Side-chain replacements in a minibinder against a hydrogenase formation chaperone

The target was a HypC/HybG/HupF family hydrogenase formation chaperone from a Chloroflexota bacterium.

Target sequence: MCLVLPSRVVALGDNQVEVELADGQRAVVDATLKPDLSVGDYVLVDRGIVVDSIAADEAQVILSMYREIGELLEAEDARA

Starting minibinder: SFLKYLEKLSPREMREFLELAMEMIEKKIREAEESGDEEKAKRYKRVFKILKRQFKKFEEEHEELEEEQ

Folding the sequences together gives this model.
């Protein structure tokens, strides 16, 4: 299953960043391709590597949409 | 709660999720364009491209759904 959720940078390191995943867990990922990240930036991570950065408002749109859809589908399952 | 639900989705349920996400972002684009909010429309179009890549990656990884006839 390959749903890439935006992750927020919470700490910087040498060629690595620590990110907070959508579920609140933290992971250290390879940031070599994006050396200019700052704490608070949002990133897309593929297989442990930062592959893009996105604007915070874009990340919020994605997370809000996924939450809304998940809640709608969860409610449908409860009625079934 | 919704994150726990997402972790349990079958490939078919994930396809439905992604299809709904694509429909929702398309609606957001239309609404932003109708309101004349060009910046919001640009933002949603960038989100659309991200979601489209996600859907394509999902399809490549889960083509087995077609084997059920």
């Amino acid at each position: 299953m390959c749903l890439v959720l935006p992750s927020r940078v919470v700490a910087l390191g040498d060629n690595q960043v620590e990110v907070e995943l959508a579920d609140g867990q933290r992971a250290v990922v390879d940031a070599t391709l994006k050396p200019d990240l700052s704490v608070g930036d949002y990133v897309l991570v593929d297989r442990g590597i930062v592959v893009d950065s996105i604007a915070a408002d874009e990340a919020q749109v994605i997370l809000s949409m996924y939450r809304e859809i998940g809640e709608l589908l969860e409610a449908e399952d409860a009625r079934a | 709660s919704f994150l726990k639900y997402l972790e349990k989705l079958s490939p078919r349920e994930m396809r439905e999720f992604l299809e709904l996400a694509m429909e929702m972002i398309e609606k957001k684009i239309r609404e932003a364009e109708e309101s004349g909010d060009e910046e919001k429309a640009k933002r949603y179009k960038r989100v659309f491209k991200i979601l489209k890549r996600q859907f394509k990656k999902f399809e490549e990884e889960h083509e087995e759904l077609e084997e059920e006839q």

All structures and effects on binding were computed, not measured.

Replacing Glu7 with Val in the binder's first helix, and loop residue Leu9 with Asp, left predicted binding about the same. Val7 removed a like charge near target Asp23 but only grazed target Met1, and position 9 made no lasting contact. The starting design remained the template, the running best from which each mutant was made.

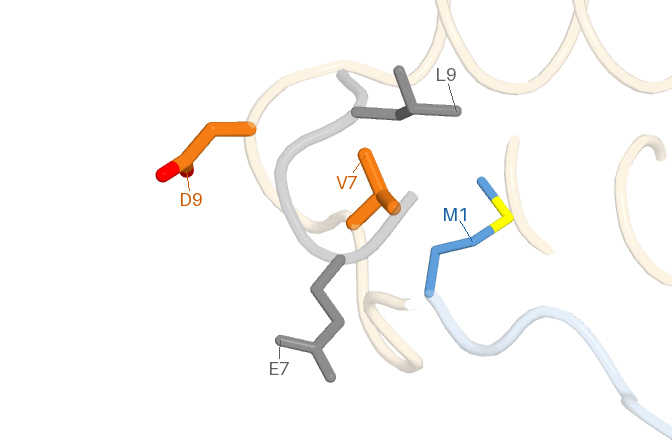
Glu7 to Val and Leu9 to Asp near target Met1, with the old binder laid onto the new pose, old side chains in gray, new ones in orange and target residues in blue. Only one of the repeated predictions is pictured each time, with dashes for its possible hydrogen bonds; the text follows the consensus of the predictions, so the two can differ.

The mutant combining Phe2 to Trp with Glu16 to Arg and Leu20 to Met, both in the second helix, was predicted to bind better and became the template. Trp2 still lay against target Tyr66 and Arg67, though not Gly70, and Met20 kept the contacts with target Ile69 and Leu73. Whereas Glu16 had been unengaged, Arg16 formed a salt bridge with target Glu76, a plausible but unisolated source of the gain.

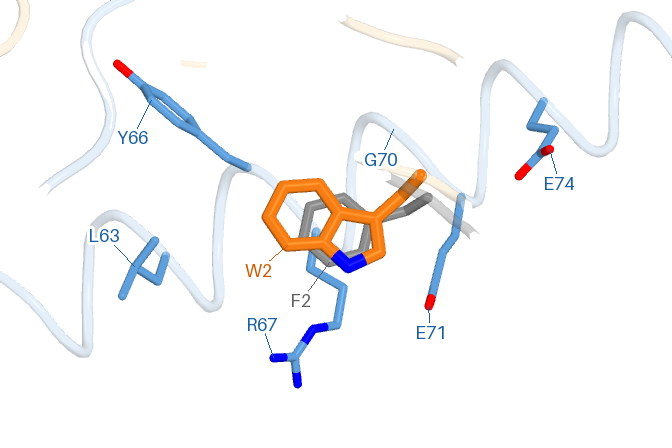
Phe2 to Trp beside target Tyr66, Arg67 and Gly70.

Tyr5 to Phe, Leu6 to Ala and Arg16 to Leu gave worse predicted binding and were discarded. In the first helix, Phe5 lacked the hydroxyl to hydrogen-bond with target Asp77, and the small Ala6 scarcely reached target Leu3, where Leu6 had rested. Leu16 gave up the salt bridge to target Glu76. Any of these losses may have contributed.

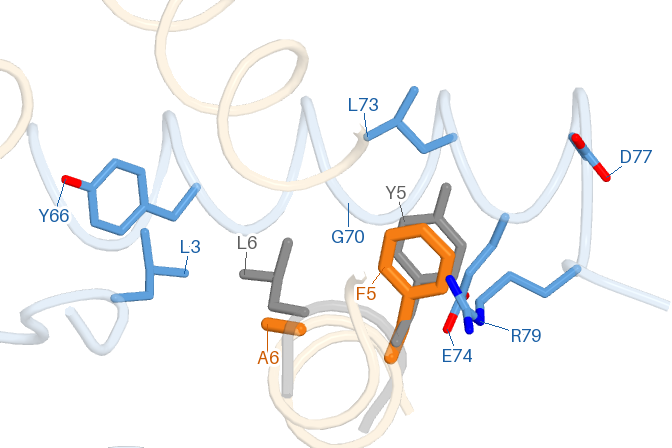
Tyr5 to Phe and Leu6 to Ala with target Leu3, Leu73, Glu74 and Asp77.

With Ser1 to Asn and Leu18 to Val, predicted binding was little changed, and the template stood. At the binder's tip, Asn1 made a backbone hydrogen bond to target Glu74, which Ser1 had only brushed. Val18 lost marginal contacts with target Leu3 and Tyr66.

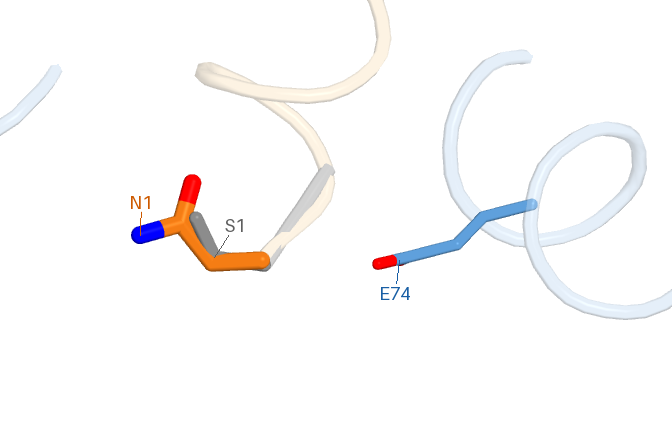
Ser1 to Asn beside target Glu74.

Ile29 to Val and Leu51 to Phe were likewise predicted to make little difference and were not kept. Position 29 had no steady contact with the target. In the third helix, Leu51 had touched target Tyr66, and the larger Phe51 also reached Ile62 and Met65, without evident benefit in this pairing.

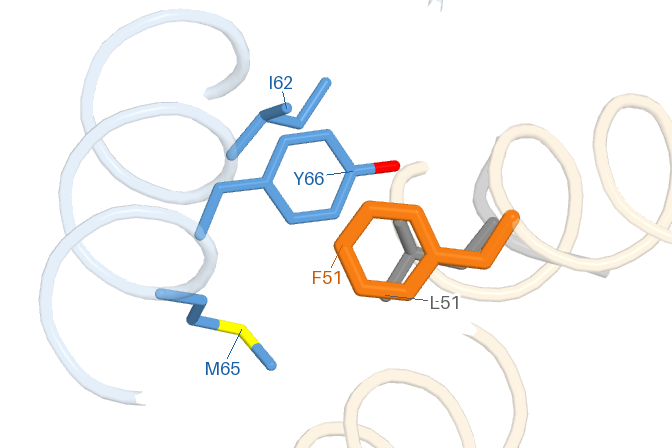
Leu51 to Phe against target Ile62, Met65 and Tyr66.

The mutant carrying Trp2 to Glu and Tyr5 to Phe was predicted to bind about as well as the template, which was retained. Glu2 left target Tyr66 and Arg67, and Phe5 traded target Leu73, Glu74 and Asp77 for Gly70. Binder Leu3 shifted onto target Leu5, Tyr66 and Arg67, perhaps compensating, so neither Trp2 nor the Tyr5 hydroxyl appeared indispensable.

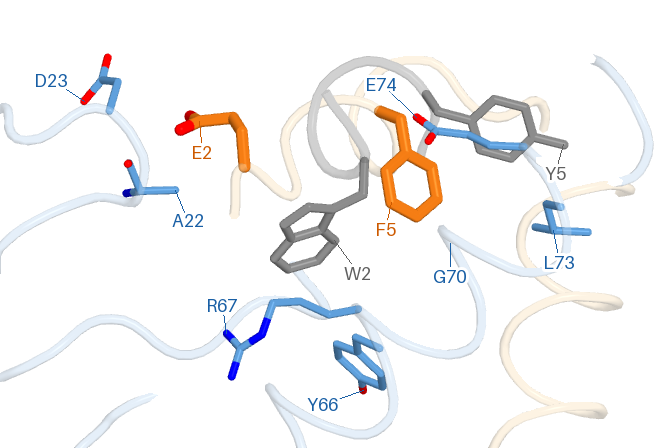
Trp2 to Glu and Tyr5 to Phe near target Tyr66, Arg67, Gly70 and Leu73.

Arg46 to Lys and Ile50 to Pro, both in the third helix, were predicted to bind worse and were dropped. Lys46 still touched target Glu58 but lost the salt bridge. Ile50 had nestled against target Ile54 and Ile62, whereas Pro50 only skimmed Leu44 and Ile62. Proline, which lacks a backbone amide hydrogen, may also have strained the helix.

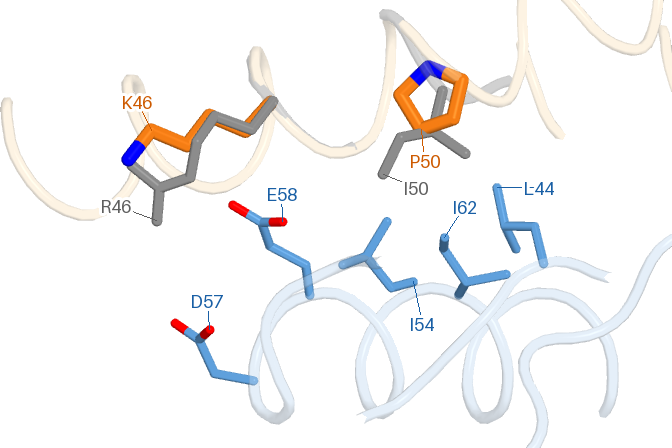
Arg46 to Lys and Ile50 to Pro with target Leu44, Ile54, Glu58 and Ile62.

Predicted binding hardly moved after Tyr44 to Glu and Glu61 to Asn, so the template was unchanged. These third-helix replacements removed contact with target Val61 and a faint touch on target Cys2, respectively, suggesting that both were peripheral.

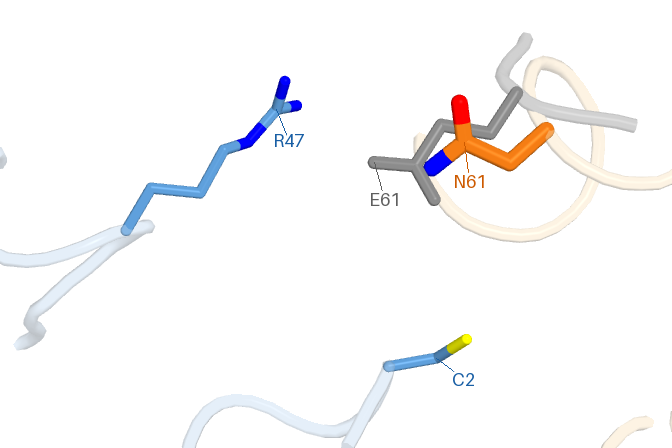
Glu61 to Asn near target Cys2 and Arg47.

Leu18 to Lys with Met24 to Arg also gave similar predicted binding and was not adopted. Lys18 lost the glancing contacts of Leu18. In the second helix, Arg24 lay along target Met65 and Ile69 as methionine had, and turned the contact with target Glu68 into a salt bridge, with no net gain here.

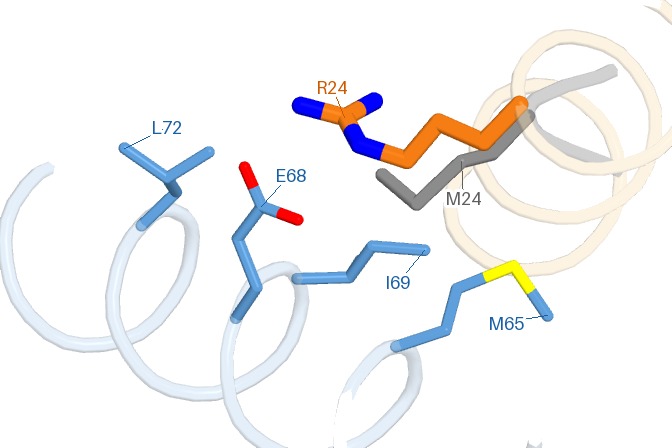
Met24 to Arg beside target Met65, Glu68 and Ile69.

A mutant with Met24 to Ile and Ile50 to Ala was predicted to bind worse and was set aside. Ile24 kept target Met65 and Ile69 but no longer reached Glu68, while Ala50 lost target Ile54 and Ile62. Together with the proline mutant, this suggested a need for hydrophobic bulk at position 50, although neither replacement was tested alone.

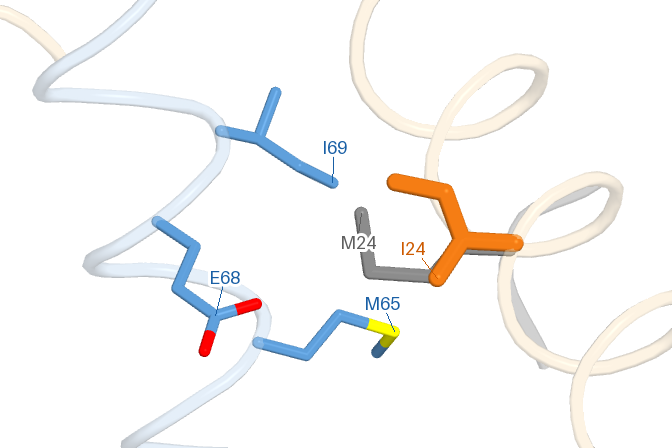
Met24 to Ile beside target Met65, Glu68 and Ile69.

Glu13 to Gln with Met24 to Arg was predicted to bind better, giving a new template. In the second helix, Glu13 had made no stable contact, but neutral Gln13 hydrogen-bonded to target Asp77. Arg24 again paired with target Glu68, and binder Arg46 gained a salt bridge to target Asp52. Since Arg24 had brought no gain alongside Lys18, the benefit may have depended on removing a negative charge near the target's acidic helix.

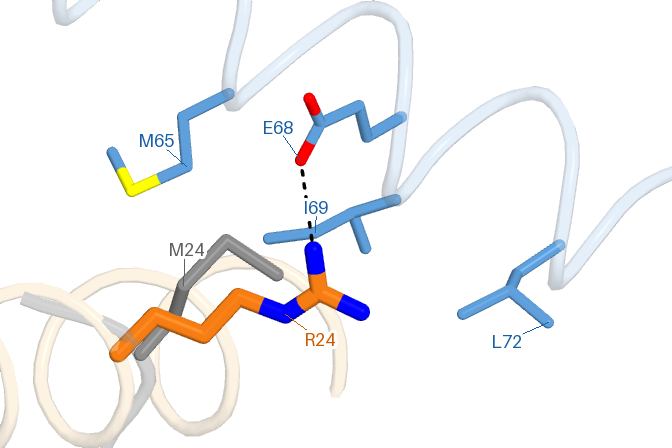
Met24 to Arg with target Met65, Glu68, Ile69 and Leu72.

Worse binding was predicted for Tyr5 to His, Met20 to Ile and Gln54 to Phe, and none was kept. His5 preserved the hydrogen bond to target Asp77 but lost Gly70, and Ile20 lost target Leu73. In the third helix, Gln54 had hydrogen-bonded to the backbone of target Val4. Phe54 could not, and moved onto target Leu44. The cost could not be assigned to one replacement.

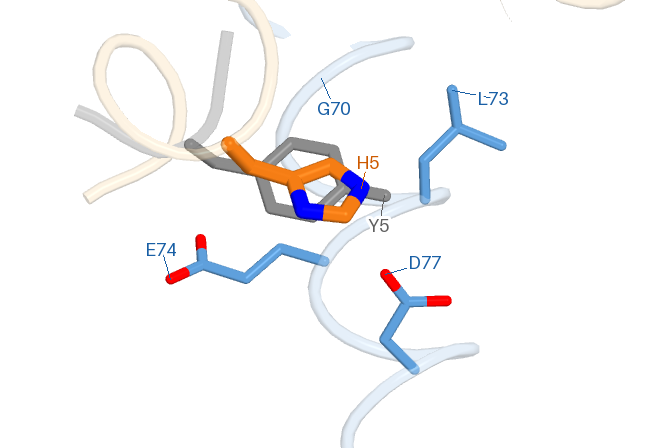
Tyr5 to His beside target Gly70, Leu73, Glu74 and Asp77.

Arg43 to Val and Phe58 to Asp, in the third helix, left predicted binding roughly level and were not carried forward. Val43 exchanged a salt bridge with target Asp57 for simple contact with Asp57 and Glu58. Asp58 lost the contact with target Met1, and binder Gln13 lost its hydrogen bond.

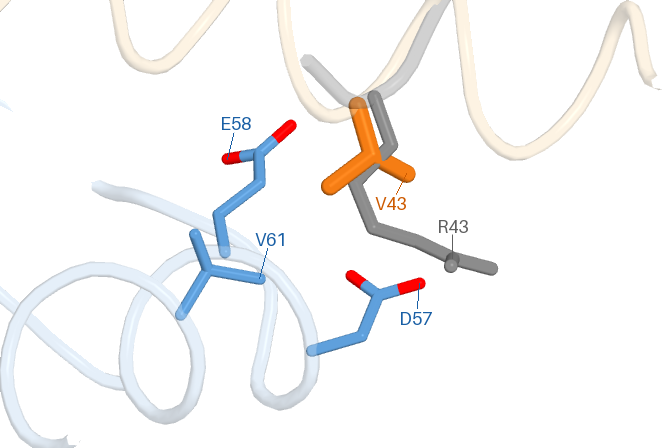
Arg43 to Val near target Asp57, Glu58 and Val61.

The combination of Phe17 to Met and Arg24 to Met was predicted to bind worse and was rejected. From the second helix, Phe17 had spanned target Leu3, Tyr66, Ile69 and Leu73, but the slimmer Met17 missed Leu73. Met24 gave up the salt bridge to target Glu68, so both packing and charge pairing may have suffered.

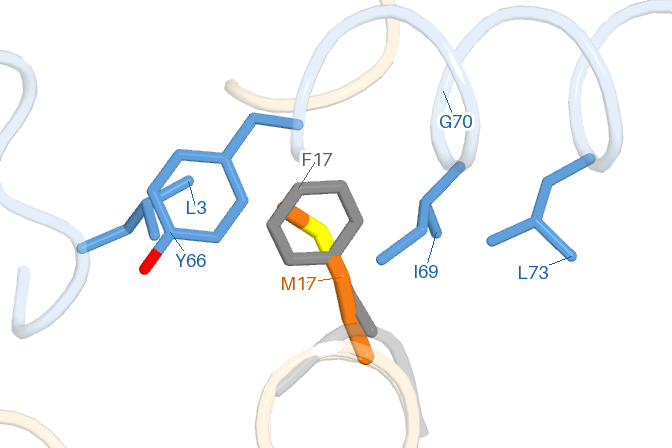
Phe17 to Met among target Leu3, Tyr66, Ile69 and Leu73.

Leu6 to Val, Met14 to Arg and Phe17 to Trp were predicted to bind far worse, and the template stayed. Val6 still met target Leu3, while Arg14, in the second helix, left that residue for target Cys2. Trp17 kept the partners of Phe17, but binder Arg46 lost its links to target Asp52 and Ser53. These contacts did not fully explain so large a drop, although a bulkier ring or a charge beside the hydrophobic patch may have disturbed the fit.

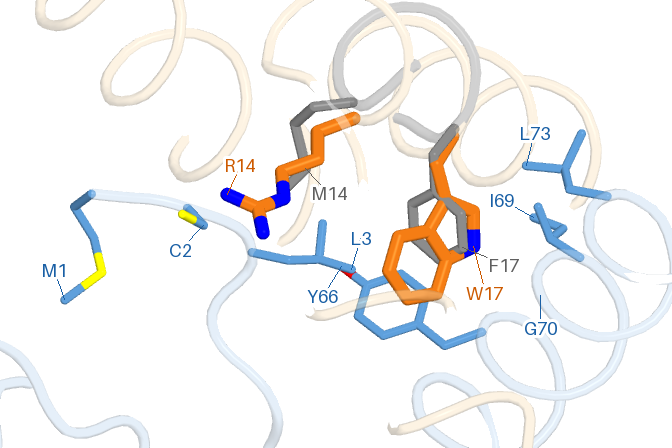
Met14 to Arg and Phe17 to Trp near target Cys2, Leu3, Tyr66 and Ile69.

Arg43 to Val together with Leu51 to Phe was predicted to bind better and became the template. Val43 again lay against target Asp57 and Glu58 without a salt bridge, and Phe51 added target Ile62 to the Met65 and Tyr66 contacts of Leu51. Broader hydrophobic coverage may have helped, but each replacement had appeared earlier in a mutant without a gain, so neither could be credited alone.

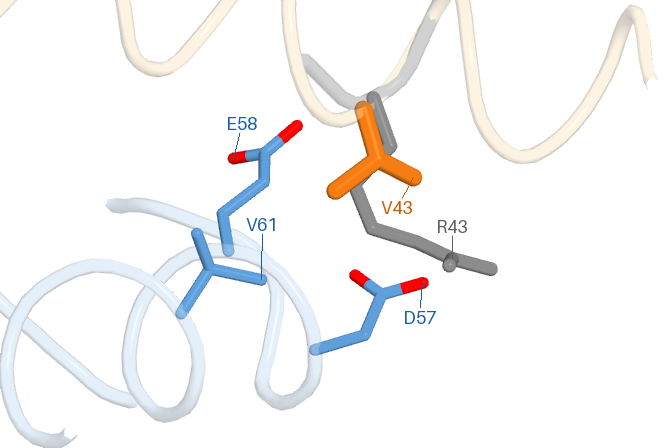
Arg43 to Val beside target Asp57, Glu58 and Val61.

This mutant was the best overall, with a confidently modelled interface, and was predicted to bind far better than the starting design. It carried Trp2, Gln13, Arg16, Met20, Arg24, Val43 and Phe51.

Final minibinder: SWLKYLEKLSPRQMRRFLEMAMERIEKKIREAEESGDEEKAKVYKRVFKIFKRQFKKFEEEHEELEEEQ

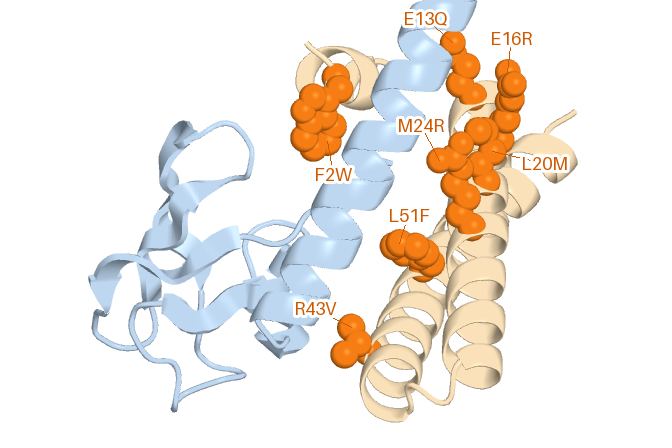
The final complex, with the target in pale blue, the binder in pale orange and side chains that differ from the start as orange spheres.

Overall, the predictions favored hydrophobic coverage of target Leu3 and the helical face formed by Ile62, Met65, Tyr66, Ile69 and Leu73, supplied by binder Leu6, Met14, Phe17, Met20, Ile50 and Phe51. Around this core they favored Arg16, Arg24 and Arg46 opposite target Glu76, Glu68 and Glu58, neutral Gln13 near target Asp77, and Gln54 as a hydrogen-bond partner for the backbone of target Val4. Binder positions 2, 18, 43 and 44 were more tolerant. Although replacements were only tested in combination, the predictions argued against shrinking position 50 or placing proline there, exchanging Phe17 for a slimmer or bulkier residue, putting a charge at position 14, and giving up the arginines at 16, 24 and 46.